Client: The target is a Rieske domain-containing protein from Mortierellaceae.

Target sequence: MIKVIEIPQPGRYPPQKRIAVSFFHNKWYAFINICPHQGSALSRGTMTDIEDMGIVWGAGVTCSLHSWTFDVSSGQSDSTRFVIDTHDVKEIDGHVFVSEKPKNGHIAGPRRDFGGREMN

Starting binder: HLLNEAELEAEFDQLIERLAALVRENRSRLRSERDAHRLLDGLAAIFEESAGRFYDRFPGDEEVFSRHYWAAHDRYSDILEEVMAIVRQ

A model of the two together, with the target as the first chain:
Amino acid sequence: MIKVIEIPQPGRYPPQKRIAVSFFHNKWYAFINICPHQGSALSRGTMTDIEDMGIVWGAGVTCSLHSWTFDVSSGQSDSTRFVIDTHDVKEIDGHVFVSEKPKNGHIAGPRRDFGGREMN
Amino acid sequence: HLLNEAELEAEFDQLIERLAALVRENRSRLRSERDAHRLLDGLAAIFEESAGRFYDRFPGDEEVFSRHYWAAHDRYSDILEEVMAIVRQ
């Protein structure tokens, strides 16, 4: 089950950013709820293991439209040069908190969030 | 011409109807996933560009804009899934 929350995106379009939040294999993950391929909601996709040589190295989200899988920590995918924003998640006293700033801002690659214009 | 909230809602409704019409007009040409993705690339470009123009024309409360934007985006996402369903029968 992937839930969606909204967080502020001051000075950016759209001004409220939608974040998909998922509890998967005993860990919280948060990432932008827009696939950069064609703009579909990633919350309609599936959380999956990222596997190499039979070893699970991490978690990903697979877009419902074309099976593009994005690493939910780095935001990177083998299917595309696009990177999705990922966010820090903390659970404190049974409450889940999601960072306003992406945790992966240092990862190179184009973002396409169907928004993100600066308002000057 | 700047938009008030009712006009903003109407613009998003017209946008979604335009995208739905493009799907209907091209339904007979959707024979493969490749065909679907070419149509979806076009729909994505139209949605992204139009929503940006509506934002530029709406001087009102940004939370109001966001509500209409995300309601339209939900409908847009439904259209994308409909197109893929046609070719995946």
């Amino acid at each position: 089950m992937i839930k969606v929350i909204e967080i502020p995106q001051p000075g950016r379009y759209p001004p409220q950013k939608r974040i998909a939040v998922s509890f998967f294999h005993n860990k919280w993950y948060a990432f932008i709820n827009i696939c950069p391929h064609q703009g579909s909601a990633l919350s309609r996709g599936t959380m999956t293991d990222i596997e190499d040589m039979g070893i699970v190295w991490g978690a990903g989200v697979t877009c419902s439209l074309h099976s593009w899988t994005f690493d939910v920590s780095s935001g990177q995918s083998d299917s595309t040069r696009f990177v999705i924003d990922t966010h820090d998640v903390k659970e404190i006293d049974g409450h889940v908190f999601v960072s306003e700033k992406p945790k992966n801002g240092h990862i190179a690659g184009p973002r396409r969030d169907f928004g993100g214009r600066e308002m000057n | 011409h700047l938009l008030n909230e009712a006009e903003l809602e109407a613009e998003f409704d017209q946008l979604i109807e335009r995208l739905a019409a493009l799907v209907r007009e091209n339904r007979s040409r959707l024979r493969s996933e490749r065909d679907a993705h070419r149509l979806l690339d076009g729909l994505a470009a139209i949605f992204e560009e139009s929503a940006g123009r509506f934002y530029d024309r709406f001087p009102g409360d940004e939370e109001v804009f966001s509500r209409h934007y995300w309601a339209a985006h939900d409908r847009y996402s439904d259209i994308l899934e409909e197109v893929m369903a046609i070719v995946r029968q």

All structures and effects discussed here come from computation, not experiment.

The first candidate has Y69E and M84L. Binder Tyr69 touches target Pro14 and hydrogen-bonds to the Phe114 backbone, while binder Met84 rests on target Leu65 and His66. Do these replacements compromise binding?

Consultant: Yes, predicted binding falls below the starting design, our baseline, and no reliable pose emerges. Trading an aromatic ring for a short, charged side chain may cost packing, though either replacement could be responsible.

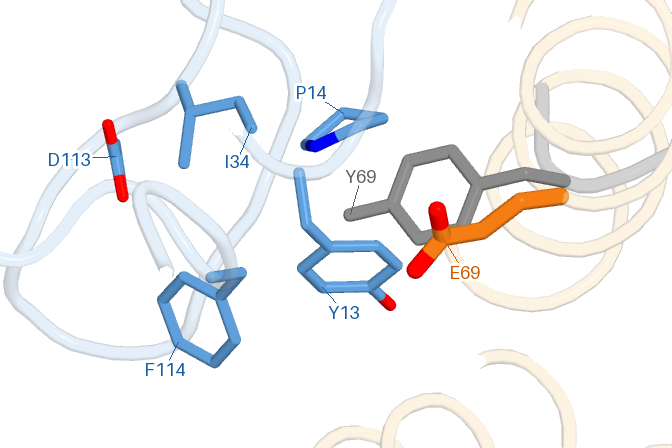
Y69E overlaid on the baseline pose near Pro14 and Phe114, with the old side chain gray, the new one orange and target residues blue. The close-ups each come from a single predicted structure, whose polar contacts are dashed; the discussion ignores those that don't recur across predictions.

Client: Evaluate E63D with L80F. Binder Glu63 grazes target Gln16, and binder Leu80 sits against target Gln38, Ser40 and Leu65.

Consultant: This probably underperforms the baseline, and its placement is uncertain. Phenylalanine may be too bulky for the space leucine fills.

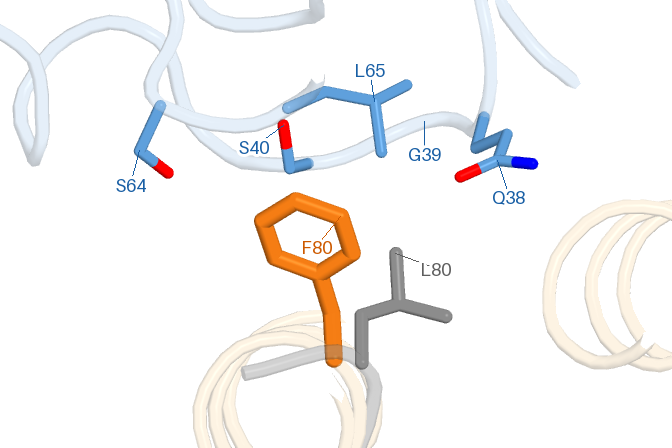
L80F near target Gln38, Ser40 and Leu65.

Client: Would you expect A45L and H73D to help? Binder Ala45 has no lasting contact; His73 hydrogen-bonds to the target's Gly39 backbone and touches Ala41.

Consultant: No, they should hinder engagement, and the model finds no convincing pose. Aspartate may be unable to supply histidine's ring packing or donate that hydrogen bond.

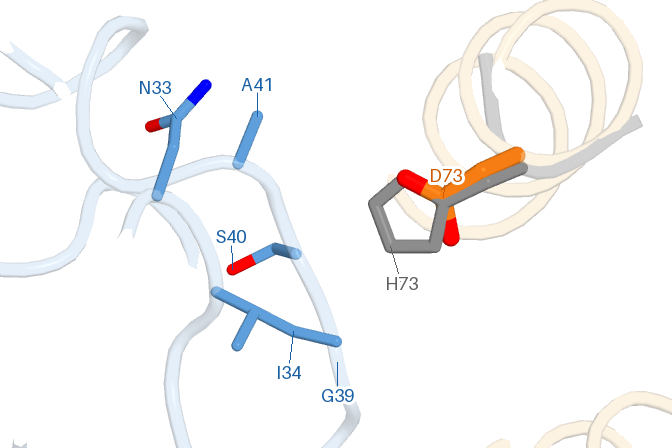
H73D near target Ile34, Gly39 and Ala41.

Client: Can you tell me whether Y76F and L80D damage the interface? Binder Tyr76 bonds to the target's Gln38 backbone and touches Gly39, beside Leu80's contacts with Gln38, Ser40 and Leu65.

Consultant: Yes, binding likely suffers, with no dependable pose. Removing a hydrogen-bonding hydroxyl and putting a charge against target Leu65 are both plausible costs.

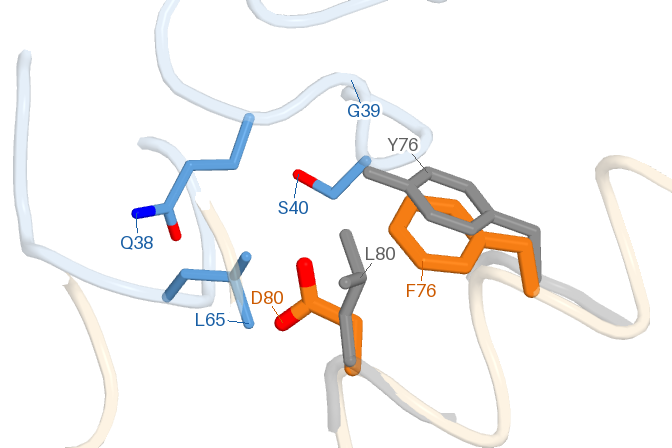
L80D and Y76F overlaid on the baseline pose near target Gln38, Gly39, Ser40 and Leu65.

Client: Do H37D and S77T compromise binding? Binder His37 bonds through its backbone to target Gln38, and binder Ser77 touches target Arg44.

Consultant: No, they are a predicted improvement, and both enter the baseline. Asp37 keeps the backbone bond and adds packing and a hydrogen bond with target His66. Thr77 touches target Ser40 and Arg44 and bonds to the Ala41 backbone. Binder His73 also gains target Ile34, although Tyr76 loses Gly39. Aspartate may be a good partner for histidine, and threonine's methyl may tighten the fit, but their contributions can't be separated.

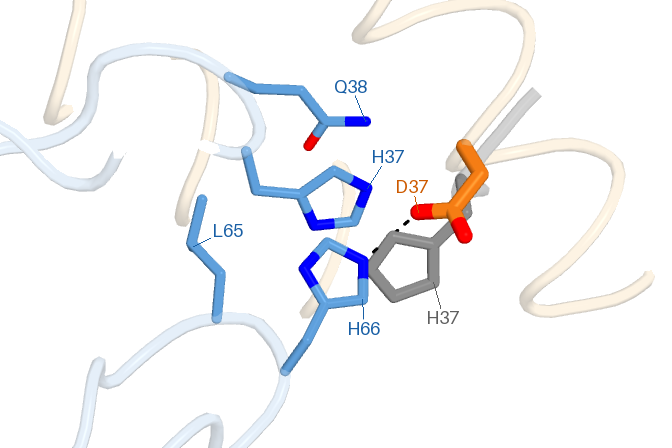
H37D near target His37, Gln38 and His66.

Client: How do D37E and T77F compare with that baseline? They replace the aspartate at target Gln38 and His66 and the threonine at Ser40, Ala41 and Arg44.

Consultant: They probably underperform it. Glu37 hydrogen-bonds to target His37, Gln38 and His66. Phe77 retains the packing but loses the Ala41 bond, and binder His73 loses target Ile34 and Ala41. A large ring without a hydrogen-bonding group may unsettle this patch.

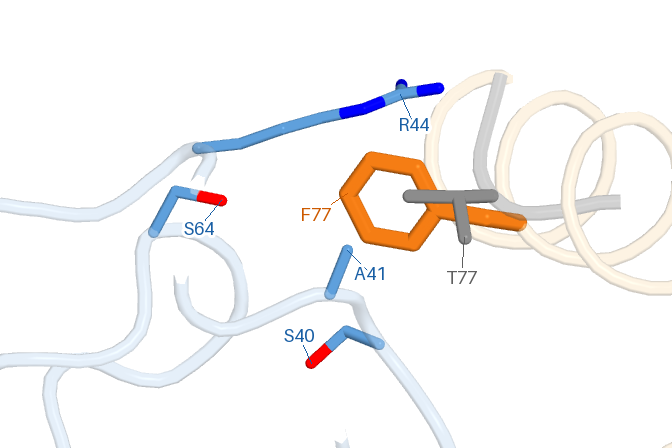
T77F near target Ser40, Ala41 and Arg44.

Client: Should Y69F and D78K help engagement? Binder Tyr69 now lies against target Tyr13 and Pro14, and binder Asp78 forms a salt bridge with target Arg44.

Consultant: No, they should hinder it. Phe69 keeps only Pro14, Lys78 hardly reaches Arg44, and binder Asp74 loses its backbone bond to that arginine. Turning an attraction into a pairing of positive charges is a likely cost.

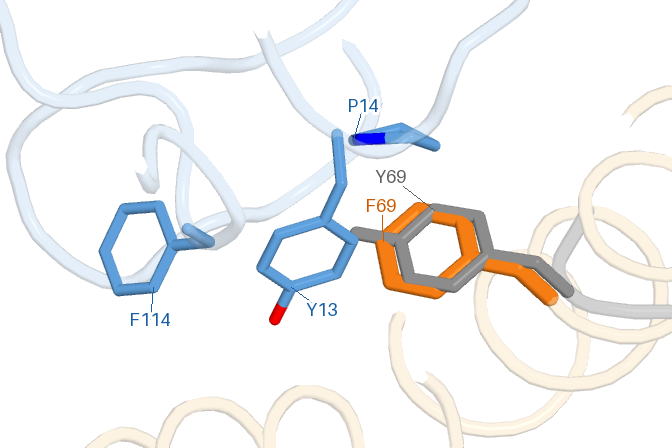
Y69F near target Tyr13, Pro14 and Phe114.

Client: Do L40H and G52I damage the interface? Binder Leu40 packs against target Gln38, and binder Gly52 just brushes target Tyr13.

Consultant: Yes, binding likely suffers. His40 adds a hydrogen bond to Gln38, and Ile52 contacts target Tyr13 and Arg117, while binder Ser66 loses its packing against target Gln16. These mostly added contacts don't explain the decline.

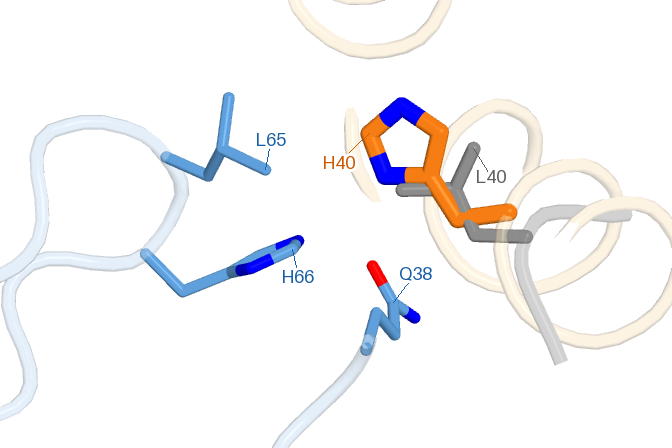
L40H near target Gln38, Leu65 and His66.

Client: Is binding compromised by A51R with L80F? Binder Ala51 skims target Tyr13, and Leu80 still meets Gln38, Ser40 and Leu65.

Consultant: Yes, severely in the prediction, which gives no trustworthy pose. Both candidates with Phe80 fare poorly, consistent with crowding, although the long arginine could also interfere.

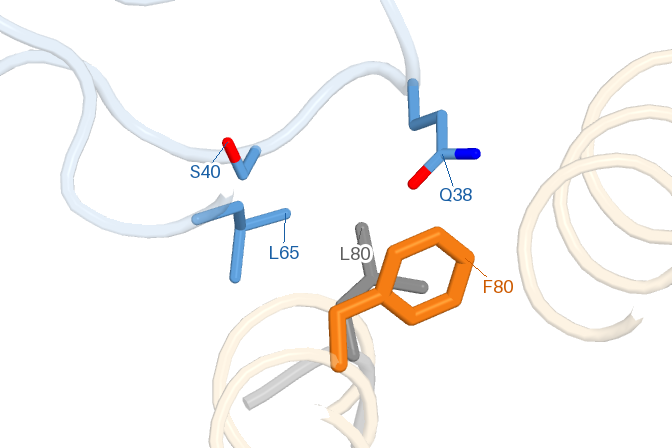
L80F near target Gln38, Ser40 and Leu65.

Client: Evaluate E48Y with T77H. Binder Glu48 lies against target Phe114, and Thr77 touches Ser40 and Arg44 while bonding to Ala41.

Consultant: This probably matches the baseline, which stays. Tyr48 packs against target Gly39 and Phe114 and bonds to the Gly39 backbone. His77 keeps the Ala41 bond and adds one to Arg44. However, binder His73 loses Ile34 and Ala41, and Leu80 loses Gln38, so gains and losses may cancel.

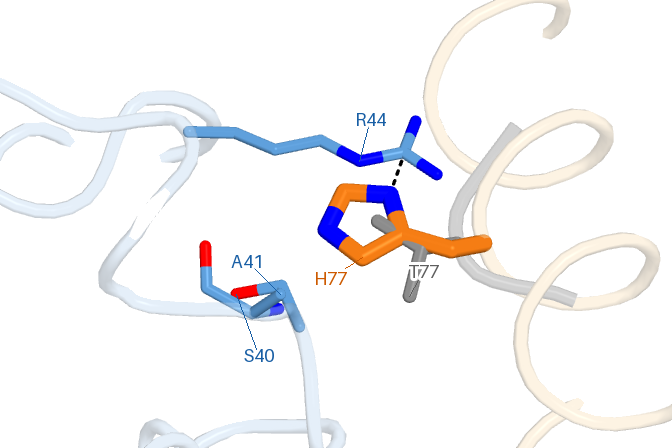
T77H near target Ser40, Ala41 and Arg44.

Client: Would you expect D37Y and Y69K to help? Binder Asp37 engages target Gln38 and His66, and Tyr69 covers Tyr13 and Pro14.

Consultant: No, they should greatly hinder engagement, and the binder's position becomes uncertain. Losing a compact acid at one site and a flat ring at another may weaken two patches at once.

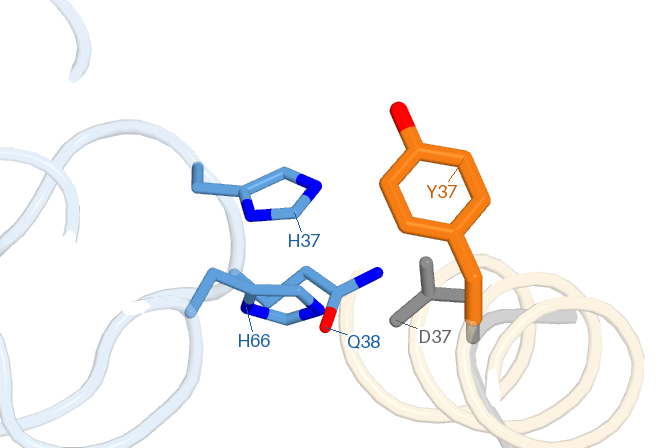
D37Y near target His37, Gln38 and His66.

Client: Would T77F with R88F damage the interface? Thr77 holds target Ser40, Ala41 and Arg44, and binder Arg88 hydrogen-bonds to the target's Leu65 backbone.

Consultant: Yes, binding likely suffers badly, and no credible pose appears. Phenylalanine side chains can make neither hydrogen bond, which may explain it.

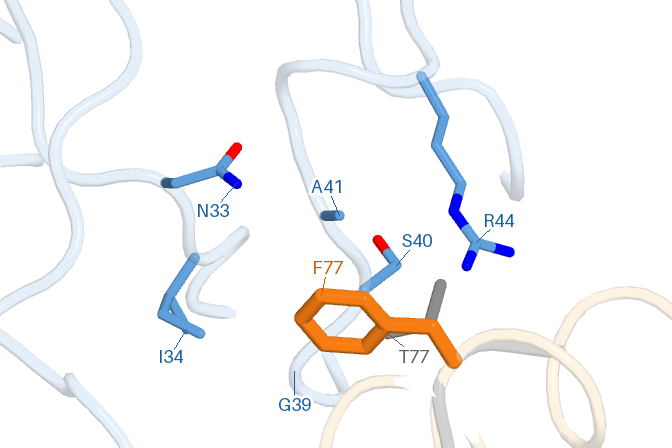
T77F near target Ser40, Ala41 and Arg44.

Client: Do E33Y and E48F compromise binding? Binder Glu33 has no persistent target contact, and Glu48 touches Phe114.

Consultant: No, they bring a large predicted improvement, and both join the baseline. Phe48 packs against target Gly39 and Phe114, while Tyr33 still makes no consistent contact. Binder Arg88 gains a bond to the target's Ser64 backbone, and Leu80 loses Ser40. A nonpolar ring plausibly suits Phe114 better than a charge does, though an indirect effect of Tyr33 remains possible.

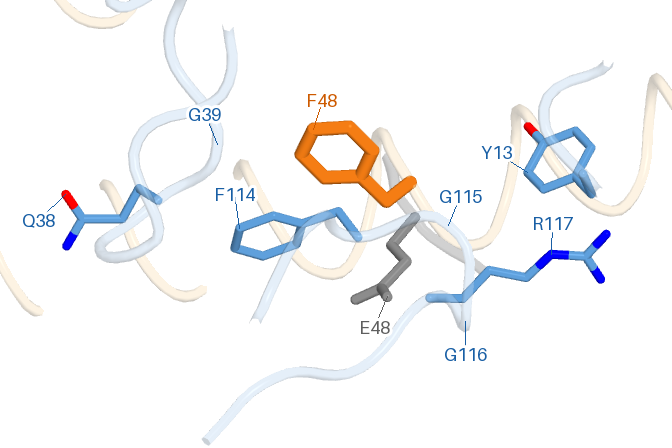
E48F near target Gln38, Gly39 and Phe114.

Client: Evaluate A45D and F48M against this baseline. Binder Ala45 grazes target Met119, and Phe48 spans Gly39 and Phe114.

Consultant: They probably underperform it by far. Asp45 only brushes target Arg112, Met48 keeps Phe114 but loses Gly39, and binder Trp70 loses target Lys17. Methionine may cover this surface less well than a ring, though the new charge could also hurt.

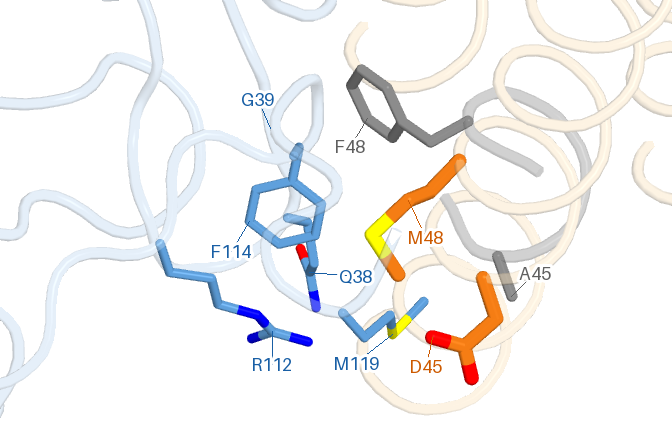
F48M and A45D near target Gly39, Arg112, Phe114 and Met119.

Client: Should T77I and R88I help? Thr77 now touches target Ala41 and Arg44 and bonds to the Ala41 backbone; Arg88 bonds to the Ser64 and Leu65 backbones.

Consultant: No, they should hinder engagement considerably. Ile77 packs against Ser40, Ala41 and Arg44 without the hydrogen bond, Ile88 loses steady contact, and binder His73 loses Ile34 and Ala41. New hydrogen bonds elsewhere apparently don't compensate for those lost at these positions.

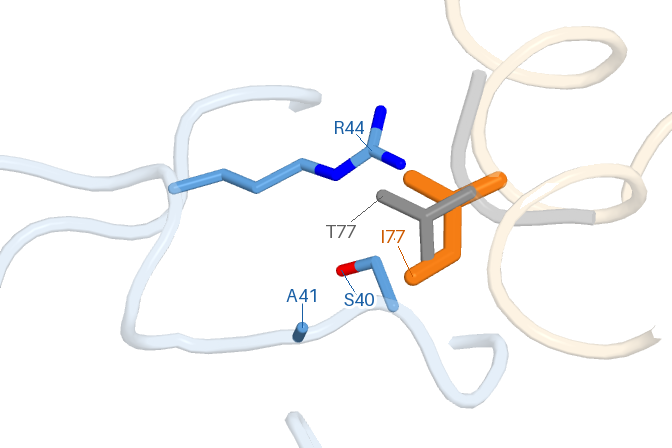
T77I near target Ser40, Ala41 and Arg44.

Client: Can you say whether Y69F and Y76N damage the interface? Tyr69 currently touches target Pro14, and Tyr76 bonds to the Gln38 backbone.

Consultant: Yes, binding likely suffers greatly. Phe69 contacts target Tyr13, Pro14 and Pro15, but binder Tyr55 and Glu62 lose Pro15, and Asn76 makes no lasting contact. Asparagine is probably too short to reach Gln38, though Phe69 may share responsibility.

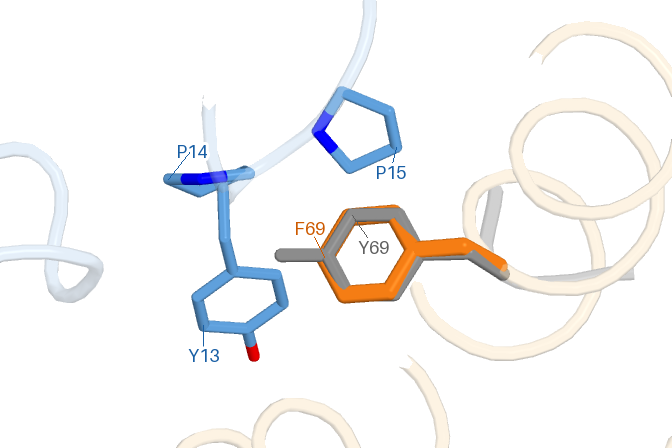
Y69F near target Tyr13, Pro14 and Pro15.

Client: Which design is best overall?

Consultant: The one carrying E33Y, H37D, E48F and S77T. It has a confidently modelled interface and is predicted to bind far better than the start.

Final sequence: HLLNEAELEAEFDQLIERLAALVRENRSRLRSYRDADRLLDGLAAIFFESAGRFYDRFPGDEEVFSRHYWAAHDRYTDILEEVMAIVRQ

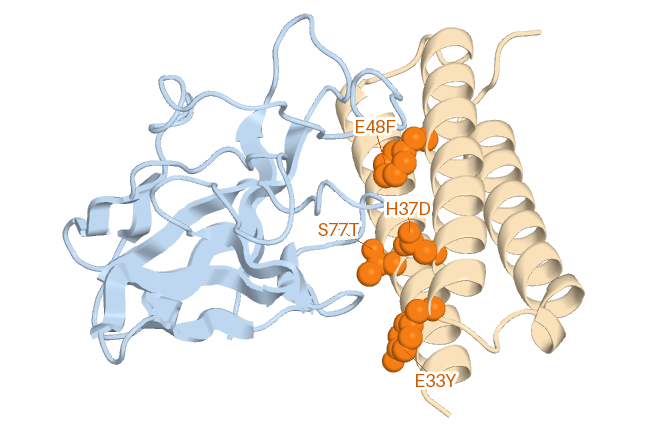
The final complex, with the target pale blue, the binder pale orange and side chains that differ from the start as orange spheres.

Client: What does this target want from a binder?

Consultant: The predictions favor aromatic packing combined with well-placed polar groups, although paired replacements leave each preference an inference. On the binder's second helix, they favor a short acid at 37 for target His37, Gln38 and His66, and phenylalanine at 48 against Gly39 and Phe114.

On the third helix, they favor keeping Tyr69 against target Pro14 and Leu80 against Gln38 and Leu65. His73, Tyr76, Thr77 and Arg88 supply hydrogen bonds to the target backbone, while Asp78 and Glu81 pair with target Arg44. Binder Tyr55, Phe65, Trp70 and Asp74 also carry the interface around target Tyr13 to Arg18, but no candidate varies them.

The predictions argue against charges at 69 or 80, a bulky ring at 80, lysine at 78, and removing the hydrogen-bonding groups at 76, 77 or 88. Extra contacts alone do not ensure better predicted binding.